# Substitutions in a nanobody designed against ketosteroid isomerase

The starting design is a nanobody (VHH) modelled against strands and loops of a ketosteroid isomerase from an unclassified Haladaptatus, possibly one domain of that protein.

Target: MDSEVVVRAYYDAIDAHDYETFAGLFAPDVVHYRPDRTIEGRDTLVSFMRDDRPNKETSHELSRIAENGGTTVAEGRLLDADGDVLFAFEDDFSLTDGQITEIRTRTR

Starting design: EVQLVESGGGLVQTGDSLRLSCAASGSTFGIYYWAWFRQAPGKQRELVARVKRSGSTKYADFAKVRFTISRDTAKQTVYLQMSSLRPEDTAVYYCAVSAYDQRYWGQGTQVTVSS

Backbone model:
Amino acid sequence: MDSEVVVRAYYDAIDAHDYETFAGLFAPDVVHYRPDRTIEGRDTLVSFMRDDRPNKETSHELSRIAENGGTTVAEGRLLDADGDVLFAFEDDFSLTDGQITEIRTRTR
Amino acid sequence: EVQLVESGGGLVQTGDSLRLSCAASGSTFGIYYWAWFRQAPGKQRELVARVKRSGSTKYADFAKVRFTISRDTAKQTVYLQMSSLRPEDTAVYYCAVSAYDQRYWGQGTQVTVSS
Repeated sequence: MDSEVVVRAYYDAIDAHDYETFAGLFAPDVVHYRPDRTIEGRDTLVSFMRDDRPNKETSHELSRIAENGGTTVAEGRLLDADGDVLFAFEDDFSLTDGQITEIRTRTR
Repeated sequence: EVQLVESGGGLVQTGDSLRLSCAASGSTFGIYYWAWFRQAPGKQRELVARVKRSGSTKYADFAKVRFTISRDTAKQTVYLQMSSLRPEDTAVYYCAVSAYDQRYWGQGTQVTVSS
């Protein structure tokens, strides 16, 4: 399973509000290190993305996906419904057996 | 971590003006959304006005003519200029900002408009 395919599915599922597909991308014990918090566990991450984001009418505009030493790095910008940039991001994904086990997010 | 402190509230008469201020401190560089909300007793908190980093503004219908949101980026401060105040504007006014996936709220400042 291609890591780029999984990483693109991650952003596509978020933007489509397809949280069943989203949940299927993760190992049960996935950890997401975010600038504001650390989220541990698939169920918690899915619940946060479904229920707790301050703005869910957003889209990810990806500029680059690259594999680097066992991780996959995605760079892009988060846009609101009007197309205005909310922030730029870099996400580092670690995968095992085609499932995401760790995400590290930085913002610019 | 963003901390917000509102000021400028108080007791005023119908027809008066007030300027509310909200100073942001902490990790303020990443803020992209500034807003004022209000909550009257027994009511849900409602948007009054917001401004985005682009300068784009949005106002609730009751605020479009009488209220103006603005920012002083050098001071990390957002303002709400309120004019022609009415008793129905009586509420606690809350400053809010968004940075990354987090919204931060101030403690609120009371505005009371007497008839």

Numbering is sequential along each chain. In CDR1, Tyr32 rests against target Leu86 and Phe87. In CDR2, Lys52 forms salt bridges with target Asp80, Asp82 and Asp84, and Arg53 hydrogen-bonds to the Leu86 backbone. CDR3 reaches the target's Arg34–Arg37 stretch through Tyr100, Asp101 and Gln102.

All structures and binding effects here are computed estimates that experiments would have to confirm. Each candidate is built from, and compared with, the best design so far, called the reference. Substituted residues are always the binder's.

## Serine 54 to tyrosine, tyrosine 100 to leucine

Ser54 in CDR2 grazes target Asp84, while Tyr100 lies across target Arg34, Pro35, Asp36, Phe87, Thr105 and Thr107. Per the model, these substitutions probably lower affinity sharply. No reliable pose emerges. Added bulk at 54 or loss of the broad ring at 100 could be responsible.

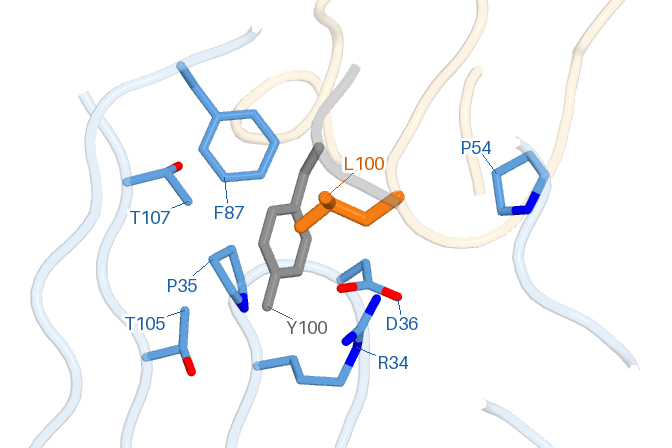
Tyrosine 100 to leucine near target Arg34, Pro35 and Phe87, with the old side chain gray, the new one orange and target residues blue. Here and below, any dashes link polar atoms that lie close in one sampled model; only those that persist from model to model count as bonds in the text.

## Aspartate 101 to glutamate, glutamine 102 to arginine

Asp101 forms a salt bridge with target Arg34 and touches target Arg53; Gln102 hydrogen-bonds to target Arg37. The computed outcome is positive for binding, and this candidate becomes the reference. Glu101 lies against target Phe87, and Arg102 brushes Pro54. Glutamate's extra methylene may extend its reach, but these sparse contacts do not explain the gain.

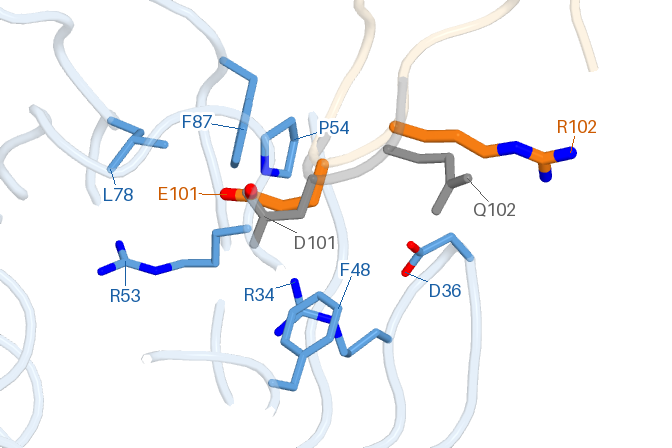
Aspartate 101 to glutamate and glutamine 102 to arginine, near target Arg34, Pro54 and Phe87.

## Phenylalanine 29 to aspartate, tyrosine 100 to leucine, arginine 103 to tyrosine

Phe29 in CDR1 and Arg103 in CDR3 have no stable target contact, and Tyr100 retains its broad footprint. This set is predicted to outperform the reference and is carried forward.

Asp29 stays clear of the target. Leu100 touches target Asp36 and Thr107, and Tyr103 meets Pro54, plausibly a favorable pairing of aromatic ring and proline. The backbones of Leu100 and Glu101 hydrogen-bond to target Arg37, Glu101 reaches Leu78, and binder Tyr33 bonds to Asn55. CDR3 may be seated better, though no substitution can be credited alone.

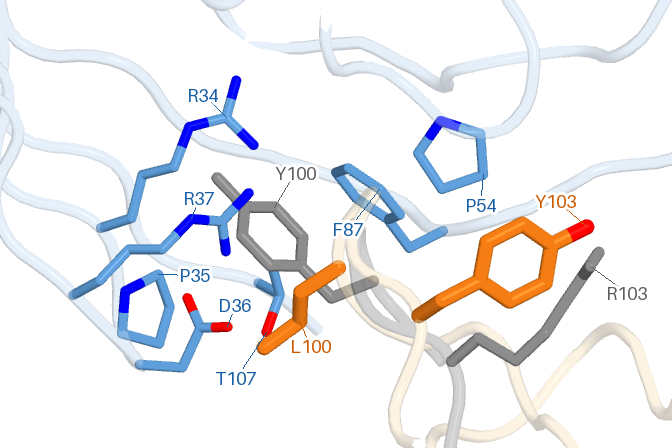
Tyrosine 100 to leucine and arginine 103 to tyrosine, near target Asp36, Arg37, Pro54 and Thr107.

## Tyrosine 33 to asparagine, arginine 53 to phenylalanine, serine 54 to leucine

Tyr33 hydrogen-bonds to target Asn55 and Asp80 and touches Leu86. Binder Arg53 bonds to the target's Val85 backbone, and Ser54 skims Asp84. The model suggests a steep fall in affinity and cannot place the binder reliably. Asparagine may be too short for tyrosine's partners, and phenylalanine lacks arginine's hydrogen-bond donors, but the effects cannot be separated.

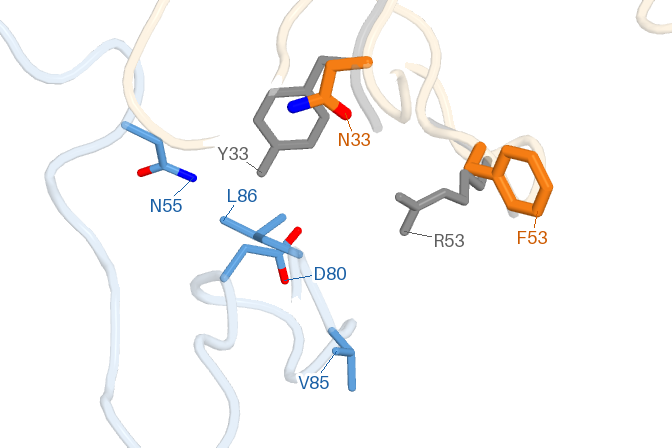
Tyrosine 33 to asparagine and arginine 53 to phenylalanine, laid onto the earlier pose near target Asn55, Asp80 and Val85.

## Arginine 53 to asparagine, glutamate 101 to isoleucine

Binder Arg53 bonds to the target's Val85 backbone. Glu101 now pairs with target Arg34, bonds through its backbone to Arg37, and touches Leu78 and Phe87. The computed effect on binding is strongly negative, with no dependable pose. Isoleucine cannot form the salt bridge, and asparagine may fall short of the target backbone.

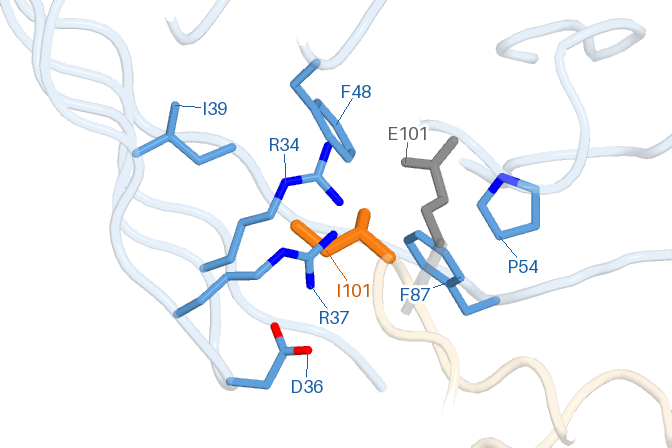
Glutamate 101 to isoleucine, laid onto the earlier pose near target Arg34, Arg37 and Phe87.

## Serine 54 to leucine

Ser54 makes only marginal contact with target Asp84. This candidate is predicted to underperform the reference by a wide margin, and its placement is uncertain. A large nonpolar group probably fits poorly beside the acidic loop, or disturbs CDR2 itself. Position 54 could therefore account for both earlier losses involving it.

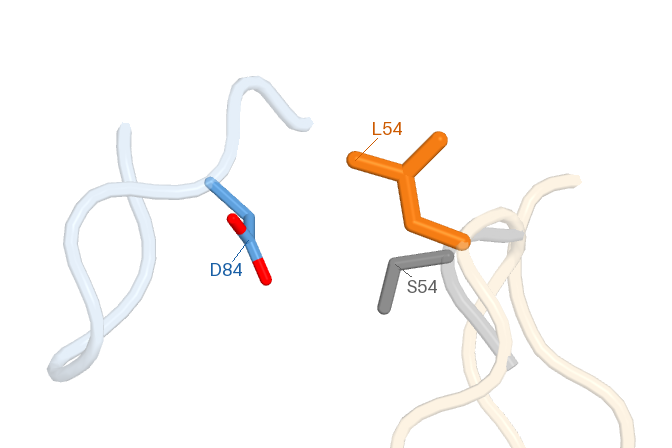
Serine 54 to leucine, laid onto the earlier pose beside target Asp84.

## Glutamate 101 to aspartate, tyrosine 103 to leucine

Glu101 links target Arg34, Arg37, Leu78 and Phe87, while Tyr103 covers Pro54. Per the model, the pair probably weakens binding greatly. No trustworthy pose results. Aspartate keeps the charge with less reach, and leucine gives up the flat ring; either might loosen CDR3.

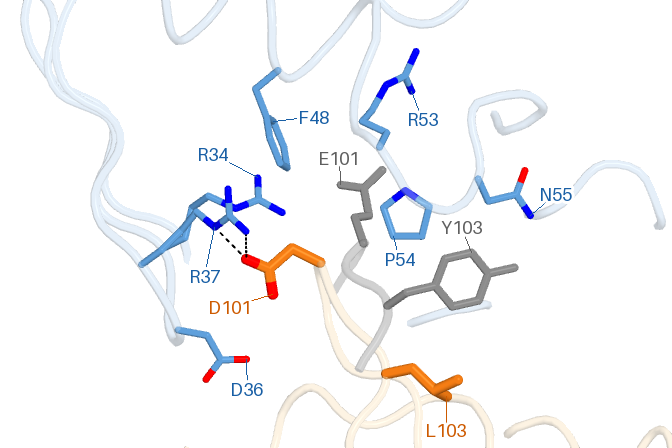
Glutamate 101 to aspartate and tyrosine 103 to leucine, near target Arg34, Arg37 and Pro54.

## Lysine 52 to arginine, tyrosine 103 to arginine

Lys52 pairs with target Asp80, Asp82 and Asp84, and Tyr103 contacts Pro54. The computed outcome is heavily negative for binding, leaving the complex poorly defined. The aspartate cluster may suit lysine's compact charge better than a broad guanidinium group, although the ring at 103 is also lost.

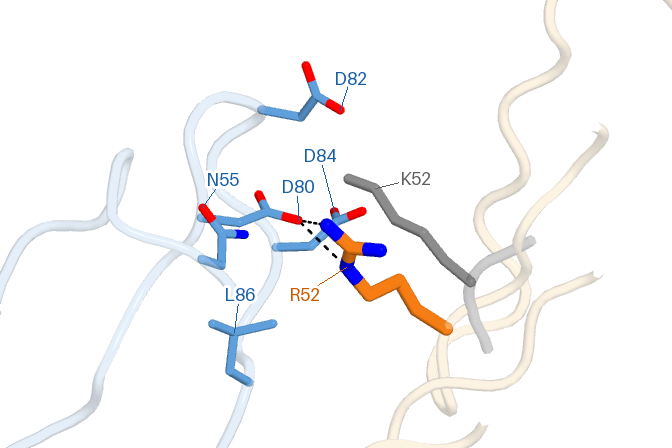
Lysine 52 to arginine beside target Asp80, Asp82 and Asp84.

## Tyrosine 33 to tryptophan, arginine 102 to asparagine

Tyr33 bonds to target Asn55 and Asp80 and touches Leu86; Arg102 now lies along target Arg37. The candidate is predicted to fall far behind the reference, without a settled pose. Tryptophan is bulkier and lacks the hydroxyl, while asparagine offers less surface, so either could impair the fit.

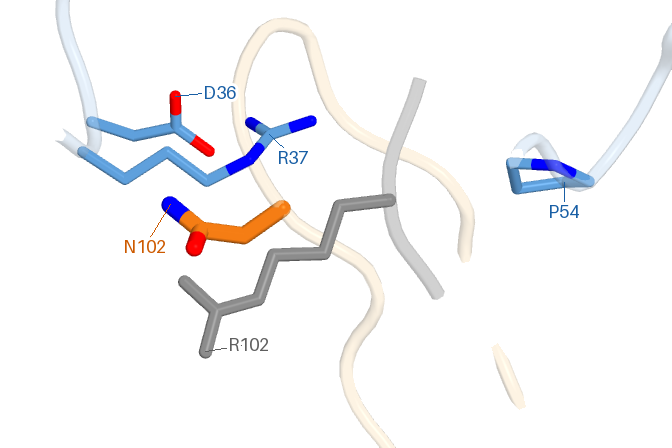
Arginine 102 to asparagine, laid onto the earlier pose near target Asp36, Arg37 and Pro54.

## Tyrosine 32 to phenylalanine, tyrosine 33 to arginine

Both CDR1 tyrosines touch target Leu86, and Tyr33 also bonds to Asn55 and Asp80. The model points to much lower affinity and finds no convincing arrangement. Both hydroxyls and one ring disappear, which may weaken a patch that combines polar and nonpolar partners.

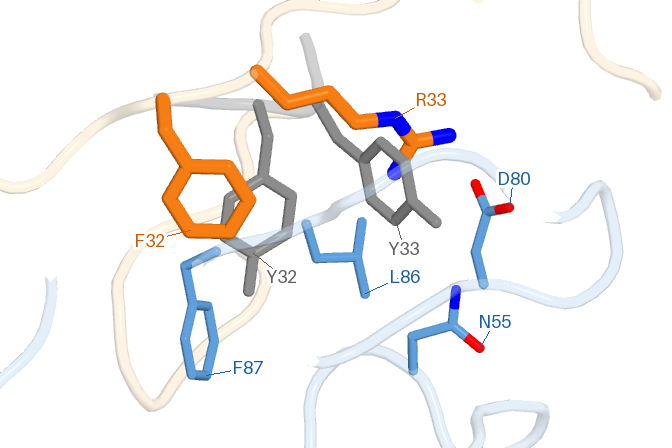
Tyrosine 32 to phenylalanine and tyrosine 33 to arginine, near target Asn55, Asp80 and Leu86.

## Tyrosine 32 to phenylalanine, arginine 53 to phenylalanine, tyrosine 104 to lysine

Tyr32 touches target Leu86, binder Arg53 bonds to the Val85 backbone, and Tyr104 in CDR3 bonds to Asp36. The computed result is strongly unfavorable for binding, and the pose is unresolved. All three loops change at once, so the loss of arginine's backbone bond is only one possible cause.

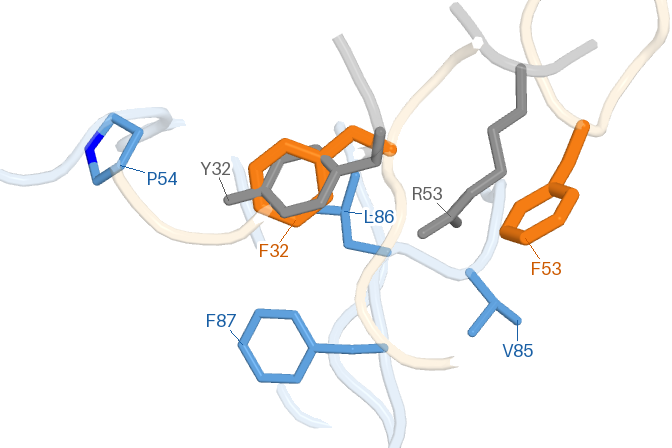
Tyrosine 32 and arginine 53, each to phenylalanine, near target Val85, Leu86 and Phe87.

## Tyrosine 104 to phenylalanine

Tyr104 hydrogen-bonds to target Asp36. The candidate is predicted to roughly match the reference, which is retained. Phe104 makes no lasting contact, and the backbone bonds from Leu100 and Glu101 to target Arg37 disappear. Arg102 gains a salt bridge with target Asp36, which may offset these losses.

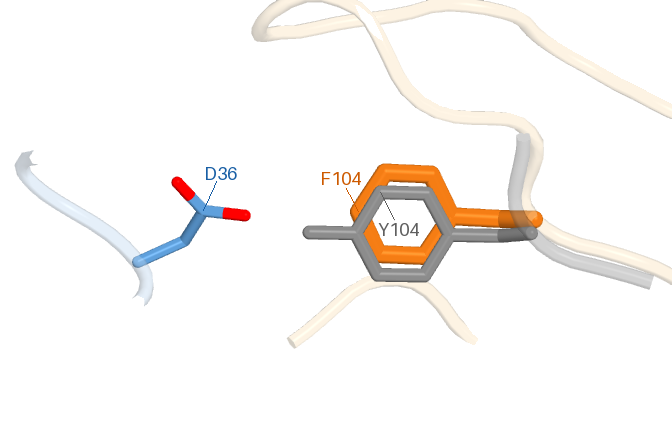
Tyrosine 104 to phenylalanine beside target Asp36.

## Lysine 52 to tyrosine, arginine 102 to tyrosine

Lys52 engages the target's aspartate cluster, and Arg102 rests on target Arg37. Per the model, these substitutions probably reduce affinity severely. No credible pose is found. Removing the countercharge for closely grouped carboxylates is a likely cause, though position 102 may contribute.

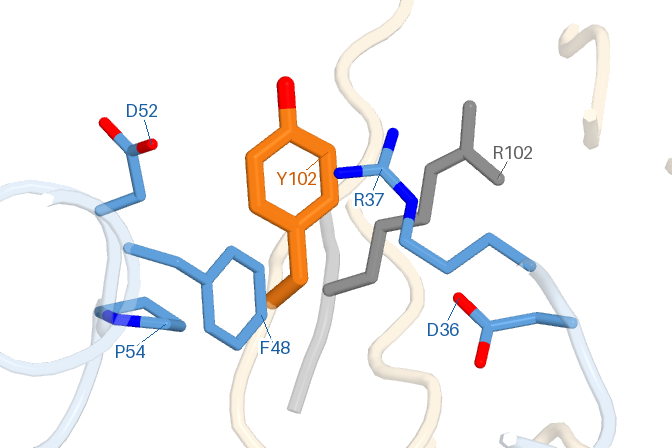
Arginine 102 to tyrosine near target Asp36, Arg37 and Pro54.

## Serine 98 to glutamate

Ser98 in CDR3 only just reaches target Pro54. The computed outcome favors binding, and the candidate becomes the reference. Glu98 sits more fully against Pro54, presumably through its longer side chain. CDR1 also rearranges its contacts: Tyr33 releases target Asn55, Asp80 and Leu86, while Tyr32 gains a hydrogen bond to Asp80 and contact with Val85. Either effect may underlie the gain.

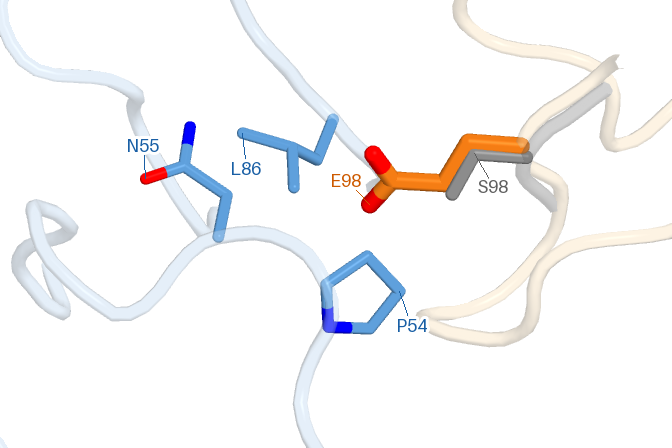
Serine 98 to glutamate near target Pro54, Asn55 and Leu86.

## Tyrosine 32 to phenylalanine, leucine 100 to valine, tyrosine 103 to proline

Tyr32 bonds to target Asp80 and touches Val85 and Leu86. Leu100 now contacts target Pro35 and Phe87, and Tyr103 covers Pro54. This set is predicted to underperform the reference greatly.

The pose shifts. Phe32 meets target Leu86 and Phe87, Val100 meets Phe87 and Thr107, and Pro103 touches Phe48 and Pro54, with a backbone bond to Arg37. Binder Tyr33 and Phe37 also reach Pro54. These contacts apparently cannot replace the hydrogen bonds lost from binder Tyr32, Arg53 and Ser54.

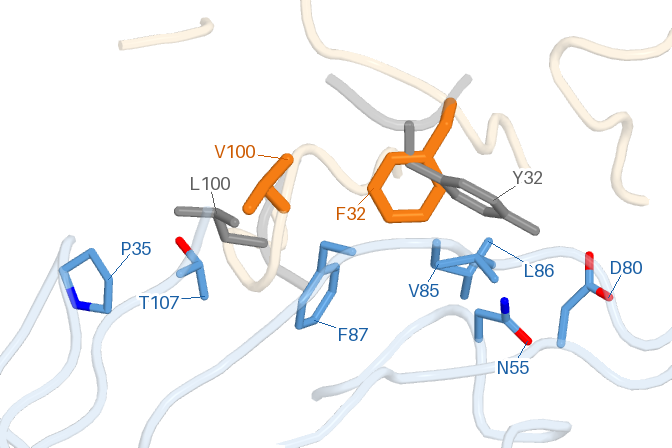
Tyrosine 32 to phenylalanine and leucine 100 to valine, near target Asp80, Leu86, Phe87 and Thr107.

## Tyrosine 32 to phenylalanine, leucine 100 to phenylalanine

Tyr32 supplies a hydrogen bond to target Asp80, and Leu100 lies against Pro35 and Phe87. The model suggests that the pair lowers affinity. Phe32 stays beside target Asp80, Val85 and Leu86 and adds Asp84, but cannot make the bond. Phe100 touches Pro35, Asp36 and Thr107 and bonds through its backbone to Arg37, but leaves Phe87. The missing hydroxyl or the lost Phe87 contact may explain the decline.

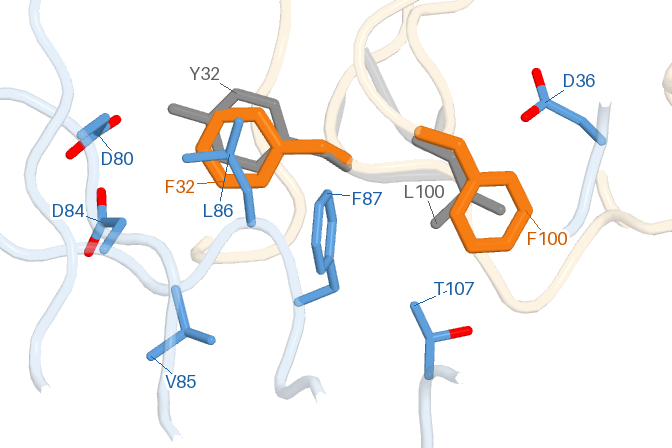
Tyrosine 32 and leucine 100, each to phenylalanine, near target Asp36, Asp80, Leu86 and Thr107.

## Serine 54 to tyrosine, glutamate 101 to aspartate

Ser54 now hydrogen-bonds to target Asp84. Glu101 pairs with target Arg34 and touches target Arg53, Leu78 and Phe87. The computed effect on binding is sharply negative.

In a displaced pose, Tyr54 meets target Val85, Phe87 and the Arg108 backbone, while Asp101 touches Asp36 and has no salt bridge. Binder Arg50 pairs with target Asp82, but Tyr32 loses Asp80. Both bulk at 54 and shorter reach at 101 plausibly contribute.

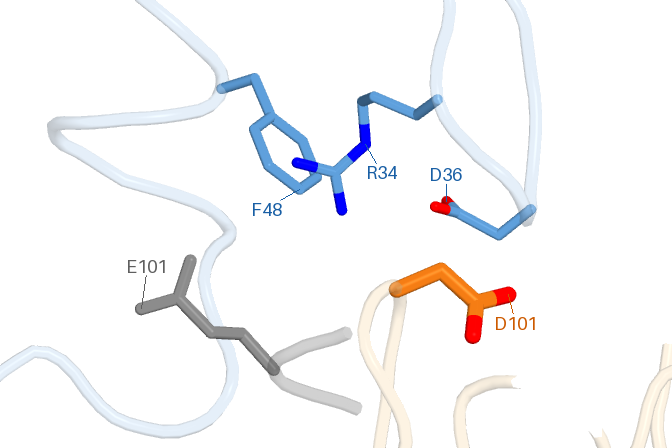
Glutamate 101 to aspartate, with the old binder laid onto the new pose, near target Arg34, Asp36 and Phe48.

## Glycine 30 to asparagine, alanine 99 to arginine

Neither Gly30 in CDR1 nor Ala99 in CDR3 contacts the target consistently. The pair is predicted to outperform the reference and is kept. Asn30 settles against target Phe87 and Arg99 grazes Asp36, while Tyr32 loses contact with Val85. The added surface, and perhaps attraction between arginine and aspartate, may extend the interface.

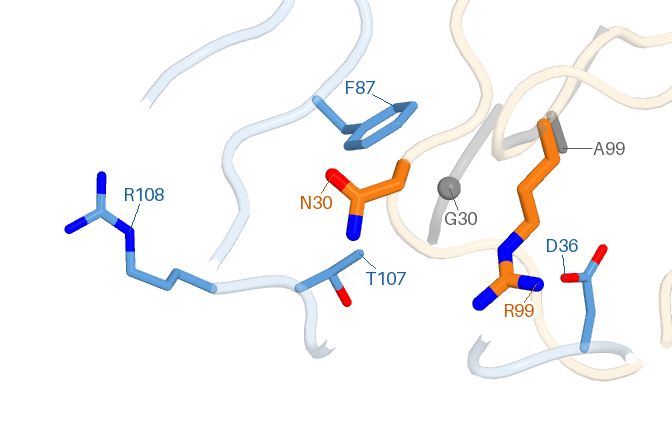
Glycine 30 to asparagine and alanine 99 to arginine, near target Asp36 and Phe87.

## The final design and what the target favors

This last candidate is the best overall. It has a confidently modelled interface and is predicted to bind far better than the starting design. It carries Asp29, Asn30, Glu98, Arg99, Leu100, Glu101, Arg102 and Tyr103.

Final design: EVQLVESGGGLVQTGDSLRLSCAASGSTDNIYYWAWFRQAPGKQRELVARVKRSGSTKYADFAKVRFTISRDTAKQTVYLQMSSLRPEDTAVYYCAVERLERYYWGQGTQVTVSS

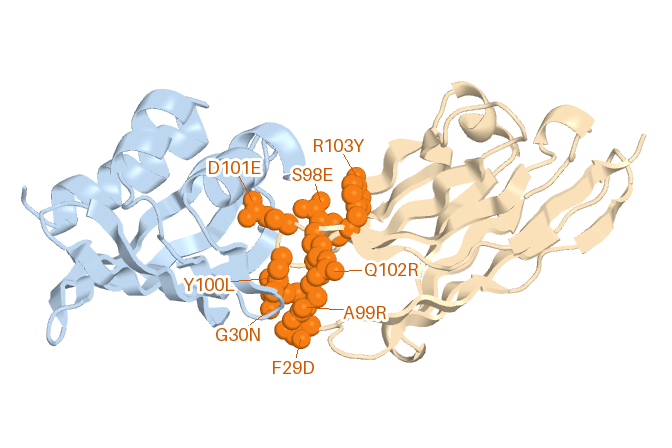
The final complex, with the target pale blue, the binder pale orange and side chains that differ from the start as orange spheres.

The predictions favor preserving the polar contacts around the target's acidic loop: lysine at binder position 52 for Asp80, Asp82 and Asp84, arginine at 53 for the Val85 and Leu86 backbone, and small, polar serine at 54 for Asp84. Tyrosine at 32 offers a hydroxyl to target Asp80 and a ring to Leu86, while asparagine at 30 adds contact with Phe87.

In CDR3, they favor glutamate at 101, long enough to pair with target Arg34 while touching Leu78 and Phe87. Leucine at 100 suits target Pro35, Phe87 and Thr107, and glutamate at 98 and tyrosine at 103 cover Pro54. The hydroxyl at 104 appears dispensable. Arg102 lies near the like-charged target Arg37, so its benefit is uncertain.

The clearest thing to avoid is a bulky residue at 54. Replacing binder Tyr32, Tyr33, Lys52, Arg53, Glu101 or Tyr103 also accompanies weaker predicted binding, although only in combined substitutions, which leaves their individual importance inferred.